Q: What is the target here?

A: It is an archaeal peptidyl-prolyl cis-trans isomerase, an enzyme that helps proteins fold by flipping the peptide bond before a proline. The sequence may be one domain of it.

Target sequence: MVNEGDTITVNYIGQLEDGTIFDTSLEDIAKEAGQYNPAREYSPLGFTVGAGQMIKGFDNGVIGMEIGEERTVTIPAAEAYGEYDEELVQPIEINHLKEMGIEPEVGMPLYTQHGQVTVAKMNDTHAFIDYNHHLAGKTLVFKITLVSIGQE

Q: And the binder it is paired with?

A: A minibinder of 70 residues, built mostly from helices.

Starting design: QDILDKFKEFLEKKGYDHLLPIYEDFKSLWDKGFLVSKQQLEKKFSKEDVEEFFELFEKFQGAYFSYLYQ

In silico complex, binder last:
Amino acid sequence: MVNEGDTITVNYIGQLEDGTIFDTSLEDIAKEAGQYNPAREYSPLGFTVGAGQMIKGFDNGVIGMEIGEERTVTIPAAEAYGEYDEELVQPIEINHLKEMGIEPEVGMPLYTQHGQVTVAKMNDTHAFIDYNHHLAGKTLVFKITLVSIGQE
Amino acid sequence: QDILDKFKEFLEKKGYDHLLPIYEDFKSLWDKGFLVSKQQLEKKFSKEDVEEFFELFEKFQGAYFSYLYQ
Repeated sequence: MVNEGDTITVNYIGQLEDGTIFDTSLEDIAKEAGQYNPAREYSPLGFTVGAGQMIKGFDNGVIGMEIGEERTVTIPAAEAYGEYDEELVQPIEINHLKEMGIEPEVGMPLYTQHGQVTVAKMNDTHAFIDYNHHLAGKTLVFKITLVSIGQE
Repeated sequence: QDILDKFKEFLEKKGYDHLLPIYEDFKSLWDKGFLVSKQQLEKKFSKEDVEEFFELFEKFQGAYFSYLYQ
């Protein structure tokens, strides 16, 4: 069974509470969900349990699994990508964005080294950029299948 | 090799050669700052090609960083 310090591989299906699939290791599930990503190599996910490589709720949720076991793990936001944080909604002067060649509009996507963000709101002088992870504040539901246990 | 080098390789390997001119201008903007918009590239390229480019980049960036890794 899985213990802290083990290196394991798992398959998983990650869903929001309403059943919407946001991530999976399984190519056929990604295709069926309309989320196939040609840039991605679909294979069991490998990690070392308790090493801080995964979100806390996922890392804790695999403890005690047996090879071939399927487990549903419900992860509250605090153990996933965190609660939604209003302090991550950051102002930038509209004139500064215009100097960069950007005329901001509410809902406009902007692309950063850490992913896509959006213009959440604006006033006459500032755009407010929401830097929250798009899953911040969300409870996540993972269906996890343990594929292998090995030690390095 | 950084994520942009790998994205260029992805575009080449998957037959997206028509997007490589967009990649070059995107890389220039990316290297200067941390915020890039479709508007900056739409000044020179068609909206259709820019939309396709960023749709692919979003998917590539998501695959590269994995949602589960912290």

Q: Where does that binder sit?

A: Across a site that mixes greasy and polar surface. The target offers Met100, Ile102, Leu110 and Tyr111 in one area, with the polar Glu103, Thr112 and Gln113 close by in sequence. A loop supplies Asn37, Ala39 and Arg40, and the binder's C-terminal end reaches Leu45, Gln53, Met54 and Ile55. Both the structures and the rankings discussed here come from computation, and no experiment has yet tested them.

Q: The first round makes four edits: phenylalanine 34 to histidine, serine 37 to alanine, lysine 38 to alanine and alanine 63 to proline. What happens?

A: The design ranks about the same, so the baseline stays as it is. In the loop before helix 3, residue 34 moves from target Gln113 to Met100, while residue 37 stays against Ile102. At the start of helix 3, Ala38 loses the lysine's contact with Tyr111. In helix 4, Pro63 makes only light contact near Arg40. The lost contacts seem to matter little, though the four effects can't be separated.

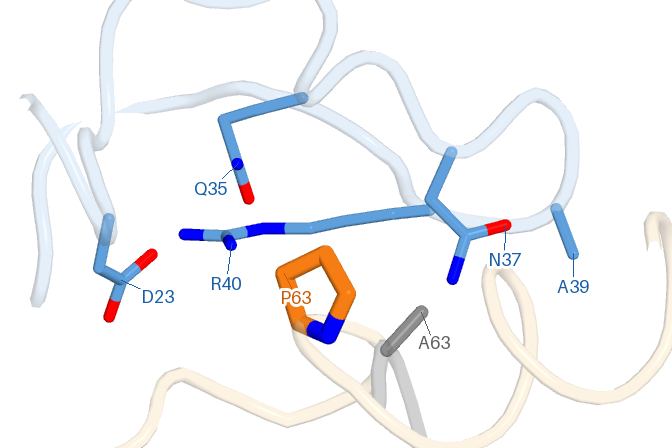
Binder alanine 63 to proline, with the old side chain gray, the new one orange and target residues Asp23, Gln35, Asn37, Ala39 and Arg40 blue. These views use one predicted model apiece and draw its polar contacts as dashes; a bond that most other predictions lack is treated as absent in the text.

Q: Next, phenylalanine 10 to tyrosine and valine 36 to isoleucine?

A: This pair ranks better, and both edits are carried forward. Tyr10, in helix 1, still rests on target Ala39. Ile36, in the loop, keeps its backbone pairing with Tyr111 and adds side-chain contact there. The larger greasy side chain probably covers more of Tyr111, but the gain belongs to the pair.

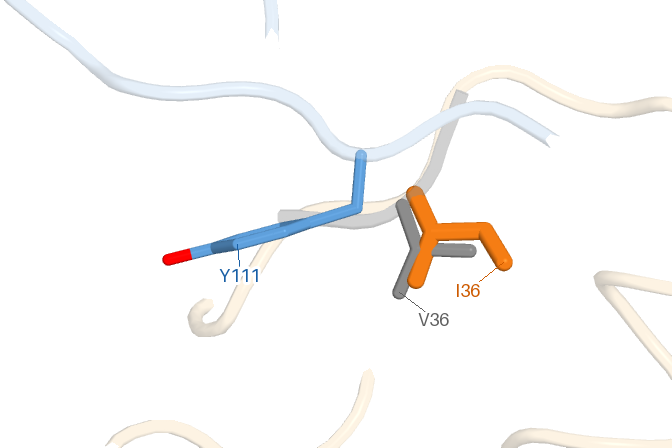
Binder valine 36 to isoleucine, beside target Tyr111.

Q: From that baseline, tyrosine 10 to methionine with phenylalanine 54 to leucine?

A: It ranks worse, and neither edit is kept. Met10 still meets Ala39, and Leu54, in helix 4, still meets Tyr111. Both edits swap an aromatic ring for a flexible or smaller greasy chain, which may suit these spots less well. The backbone hydrogen bond from Lys59 to Asn37 also disappears. Which edit does the harm is unresolved.

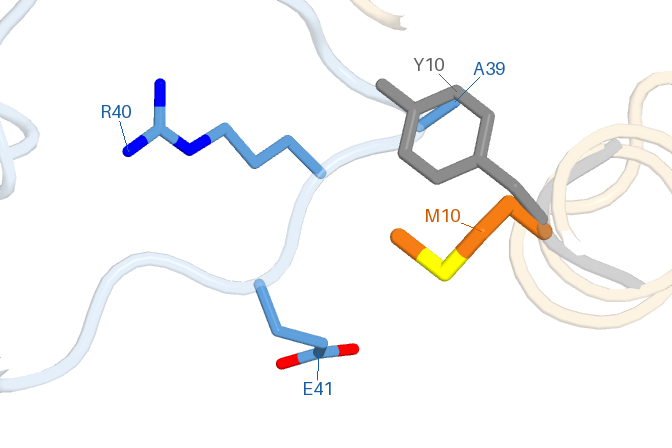
Binder tyrosine 10 to methionine, with the old binder laid onto the new pose and target residues Ala39, Arg40 and Glu41 shown.

Q: What about tyrosine 69 to asparagine, near the end of helix 4?

A: The ranking is about the same, so the baseline keeps its tyrosine. Tyr69 lies against target Leu45 and Met54; the smaller, polar Asn69 only grazes Gln53 and Met54. That packing appears to contribute little by itself.

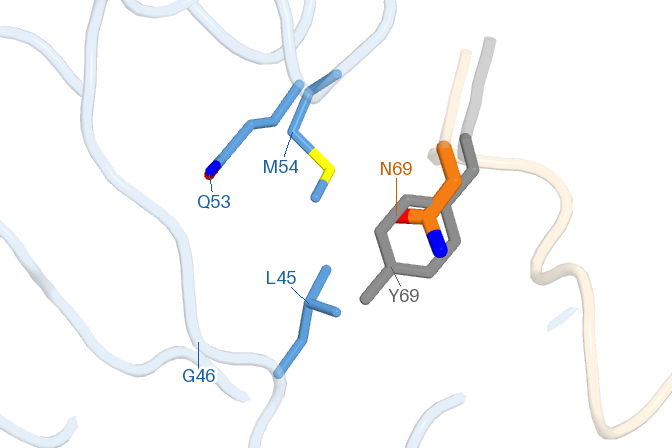
Binder tyrosine 69 to asparagine, with target residues Leu45, Gly46, Gln53 and Met54.

Q: Aspartate 31 to arginine, in helix 2?

A: Again about the same, with no change to the baseline. Either side chain just brushes target Gln113. Reversing the charge probably matters little where contact is so slight.

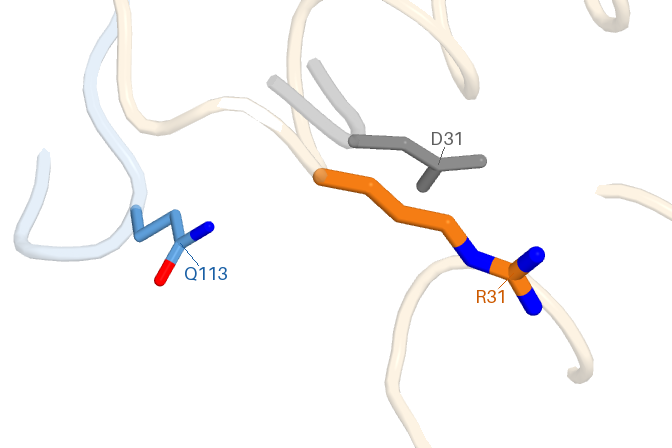
Binder aspartate 31 to arginine, near target Gln113.

Q: Phenylalanine 54 to tyrosine together with tyrosine 69 to isoleucine?

A: This ranks far worse, and the baseline stands. Tyr54 still touches target Tyr111, while Ile69 is left with a faint contact at Gln53. Neighbors suffer too: Tyr67 loses Phe22 and Leu135, and Leu68 loses its backbone pairing with Ile55. Since asparagine is tolerated at 69, lost packing there is unlikely to be the whole story, but the pair can't be split.

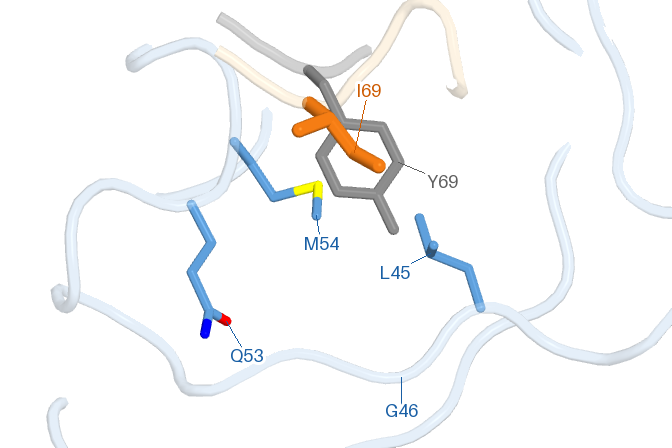
Binder tyrosine 69 to isoleucine, with target residues Leu45, Gly46, Gln53 and Met54.

Q: Leucine 35 to phenylalanine, in the loop before helix 3?

A: It ranks about the same and isn't adopted. Leu35 sits on target Leu110. Phe35 reaches much further, touching Ile92, Leu97, Met100, Leu110 and Tyr131 among others. The pocket evidently accepts a bulkier greasy group, yet the extra contact brings no predicted gain.

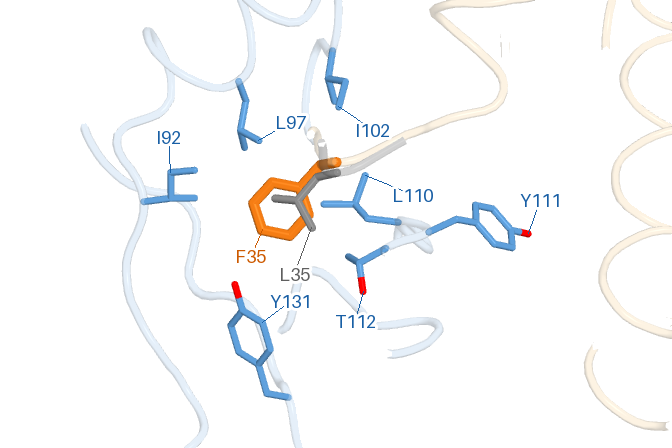
Binder leucine 35 to phenylalanine, with target residues Ile92, Leu97, Ile102, Leu110, Tyr111, Thr112 and Tyr131.

Q: Leucine 68 to proline and tyrosine 69 to phenylalanine?

A: There is little to separate this pair from the baseline, which is retained. Pro68 keeps the greasy surroundings of Leu45, Ile55, Phe58 and Phe142, along with the backbone pairing to Ile55. The backbone hydrogen bond to Tyr81 passes from residue 68 to residue 69, and Phe69 still covers Leu45 and Met54. With most contacts preserved, a level result is unsurprising.

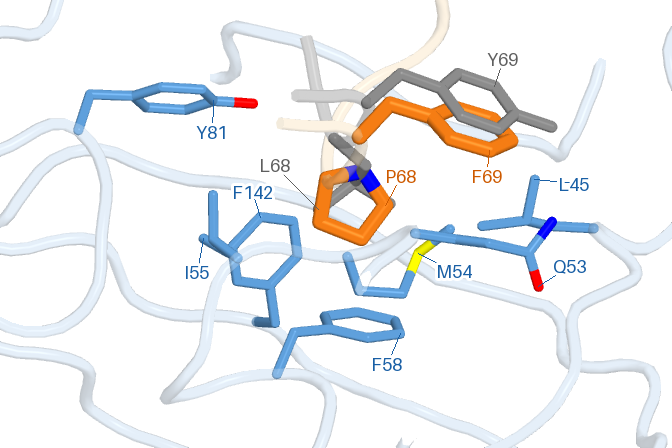
Binder leucine 68 to proline and tyrosine 69 to phenylalanine, with target residues Leu45, Gln53, Met54, Ile55, Phe58, Tyr81 and Phe142.

Q: Glutamine 70 to leucine, at the very end of the chain?

A: About the same, so Gln70 remains. It pairs through its backbone with target Gln53 and touches Met54 and Ile55. Leu70 gives up that pairing and leans on Ile55 and Tyr81 instead. Greasy contact may make up for the lost hydrogen bond.

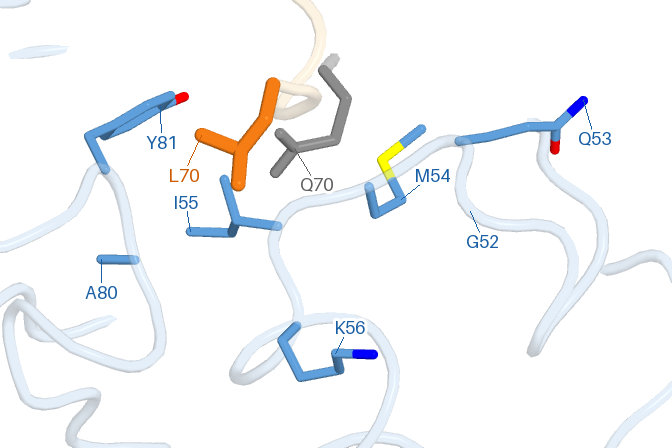
Binder glutamine 70 to leucine, with target residues Gly52, Gln53, Met54, Ile55, Lys56, Ala80 and Tyr81.

Q: Glutamine 39 to glutamate, in helix 3?

A: This single edit ranks worse and is dropped. The Gln39 side chain hydrogen-bonds to the backbone of target Glu103 and packs there. Glu39 loses both and only skims Gly101 and Met108. An uncharged amide seems to fit this spot better than a negative acid of similar size.

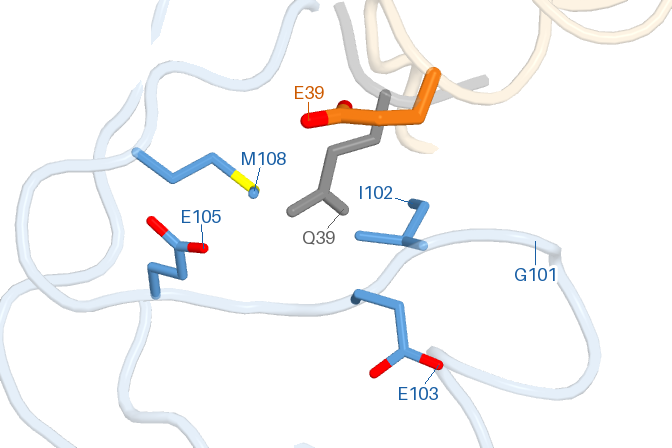
Binder glutamine 39 to glutamate, with target residues Gly101, Ile102, Glu103, Glu105 and Met108.

Q: Leucine 35 to lysine with glutamine 40 to isoleucine?

A: The pair ranks worse, leaving the baseline unchanged. Lys35 swaps target Leu110 for Thr112. In helix 3, Ile40 keeps Ile102 but loses the side-chain hydrogen bond to the backbone of Met100. Each edit seems a poor match in polarity, with a charge near a greasy patch and a greasy chain where an amide had bonded. Their shares of the loss are unknown.

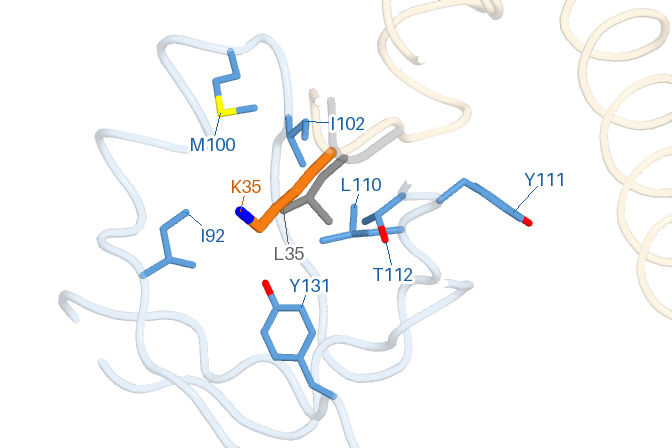
Binder leucine 35 to lysine, with target residues Ile92, Met100, Ile102, Leu110, Tyr111, Thr112 and Tyr131.

Q: Glutamine 39 to lysine with tyrosine 69 to serine?

A: Far worse, and neither edit is kept. Lys39 has no steady contact with the target, so the hydrogen bond at Glu103 is gone again. Ser69 makes only faint contacts. Losing the amide at 39 is a plausible part of the damage, given the glutamate result, but this round doesn't isolate it.

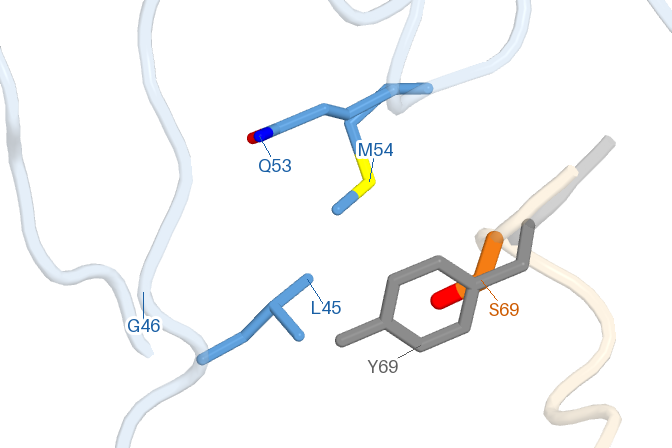
Binder tyrosine 69 to serine, with target residues Leu45, Gly46, Gln53 and Met54.

Q: Glycine 62 to glutamate, in helix 4?

A: This one ranks better, and Glu62 joins the baseline. Both versions merely brush target Asn37, and Phe34 shifts to Met100. The contacts don't really explain the gain. Glycine is unusually flexible, so replacing it may steady the helix.

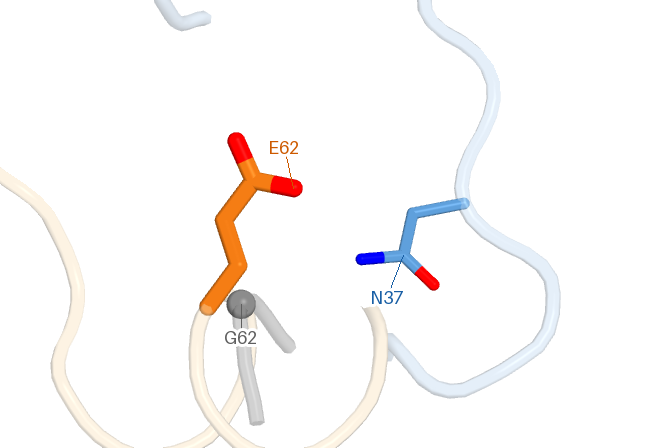
Binder glycine 62 to glutamate, near target Asn37.

Q: Four edits now: tryptophan 30 to tyrosine, phenylalanine 34 to methionine, glutamine 61 to glutamate and phenylalanine 65 to tyrosine?

A: The set ranks better, and all four are carried forward. In helix 2, Tyr30 keeps the tryptophan's contacts with target Thr112 and Gln113. Met34 touches its surroundings only lightly. In helix 4, Glu61 loses a side-chain hydrogen bond to the backbone of Thr112, and Tyr65 still grazes Gln113. The interface gains nothing obvious, so the contacts leave the improvement unexplained.

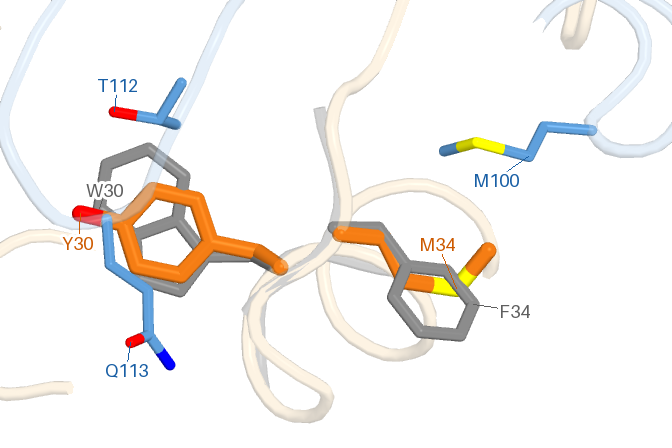
Binder tryptophan 30 to tyrosine and phenylalanine 34 to methionine, with target residues Met100, Thr112 and Gln113.

Q: Glutamate 58 to leucine and lysine 59 to arginine, both in helix 4?

A: They rank worse and are set aside. Arg59 preserves the backbone hydrogen bond and packing at target Asn37. Leu58 still covers Tyr111 and adds Gln116, but loses the hydrogen bond to Tyr111. That lost polar contact is the likelier cause, though the edits came together.

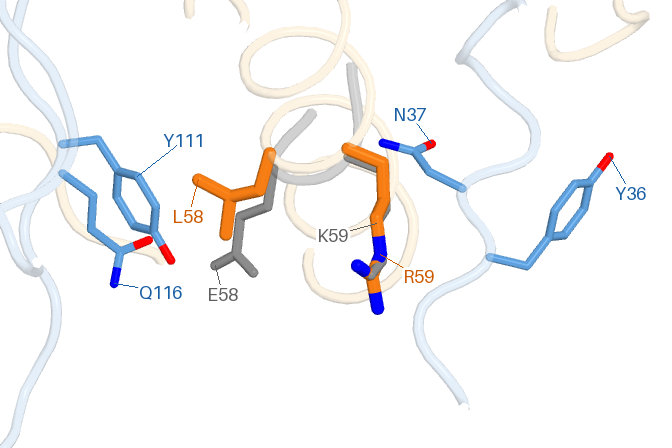
Binder lysine 59 to arginine and glutamate 58 to leucine, with target residues Tyr36, Asn37, Tyr111 and Gln116.

Q: Tyrosine 10 to threonine, with leucine 35 to phenylalanine again?

A: Worse, so the baseline holds. Phe35 again spreads over Leu110 and its greasy neighbors, while the small Thr10 loses steady contact with target Ala39. Phe35 alone was neutral on an earlier baseline, so suspicion falls on Thr10, without proof.

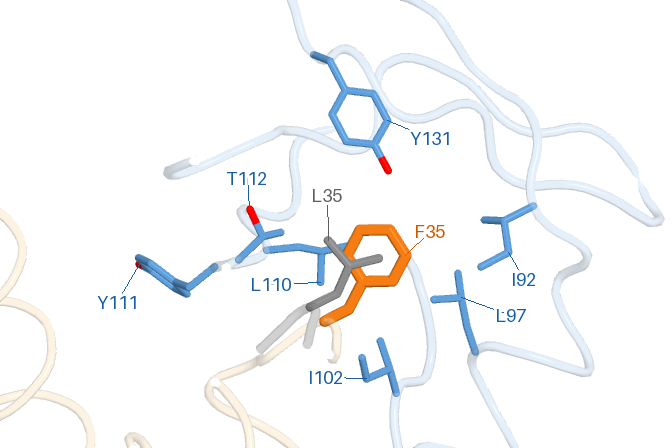
Binder leucine 35 to phenylalanine, with target residues Ile92, Leu97, Ile102, Leu110, Tyr111, Thr112 and Tyr131.

Q: Leucine 35 to methionine, isoleucine 36 to serine, glutamine 39 to asparagine and glutamate 58 to aspartate?

A: Together they rank about the same, and none is adopted. Met35 stays on target Leu110, and Ser36 keeps only the backbone pairing with Tyr111. Asn39 still bonds to the backbone of Glu103, and Asp58 still bonds to Tyr111. Similar chemistry at 35, 39 and 58 may be why the set holds level.

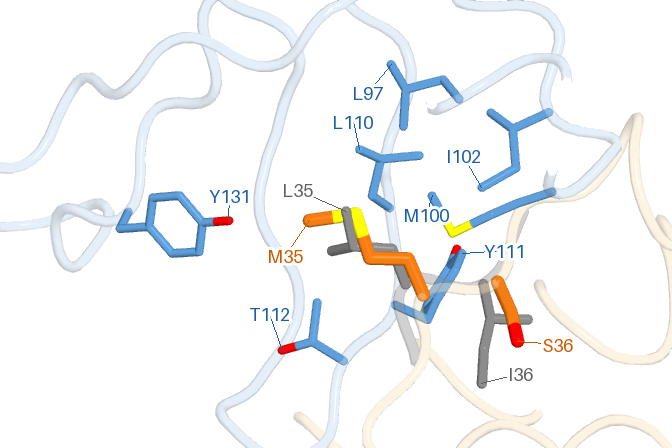
Binder leucine 35 to methionine and isoleucine 36 to serine, with target residues Leu97, Met100, Ile102, Leu110, Tyr111, Thr112 and Tyr131.

Q: So which design comes out on top?

A: The baseline carrying Tyr10, Tyr30, Met34, Ile36, Glu61, Glu62 and Tyr65. It is predicted to rank far better than the starting design.

Final design: QDILDKFKEYLEKKGYDHLLPIYEDFKSLYDKGMLISKQQLEKKFSKEDVEEFFELFEKFEEAYYSYLYQ

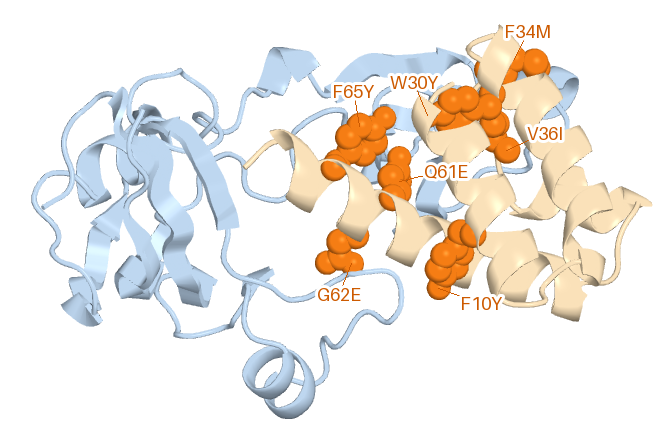
The whole final complex, with the target pale blue, the binder pale orange and the side chains that differ from the start as orange spheres.

Q: What does this target want from a binder?

A: The predictions favor an uncharged amide at 39 to bond with the backbone of Glu103: glutamate alone ranks worse, lysine appears in a far worse pair, and asparagine passes within a neutral set. Gln40 probably plays a similar part at Met100. Position 35 wants a greasy side chain over Leu110, where leucine, phenylalanine and methionine all serve; lysine is best avoided.

Against Tyr111, the predictions favor phenylalanine at 54 and an acid at 58, though the evidence comes from combined edits. Isoleucine at 36 looks helpful, but serine is tolerated within a set. Tyrosine at 10 suits Ala39 better than methionine or threonine appear to, with the same caution. Glutamate at 62 earns its place alone, for reasons the contacts don't show. Positions 31 and 70 tolerate the changes tried, as 69 does with asparagine. Above all, extra contact is no guarantee of a better ranking, as Phe35 shows.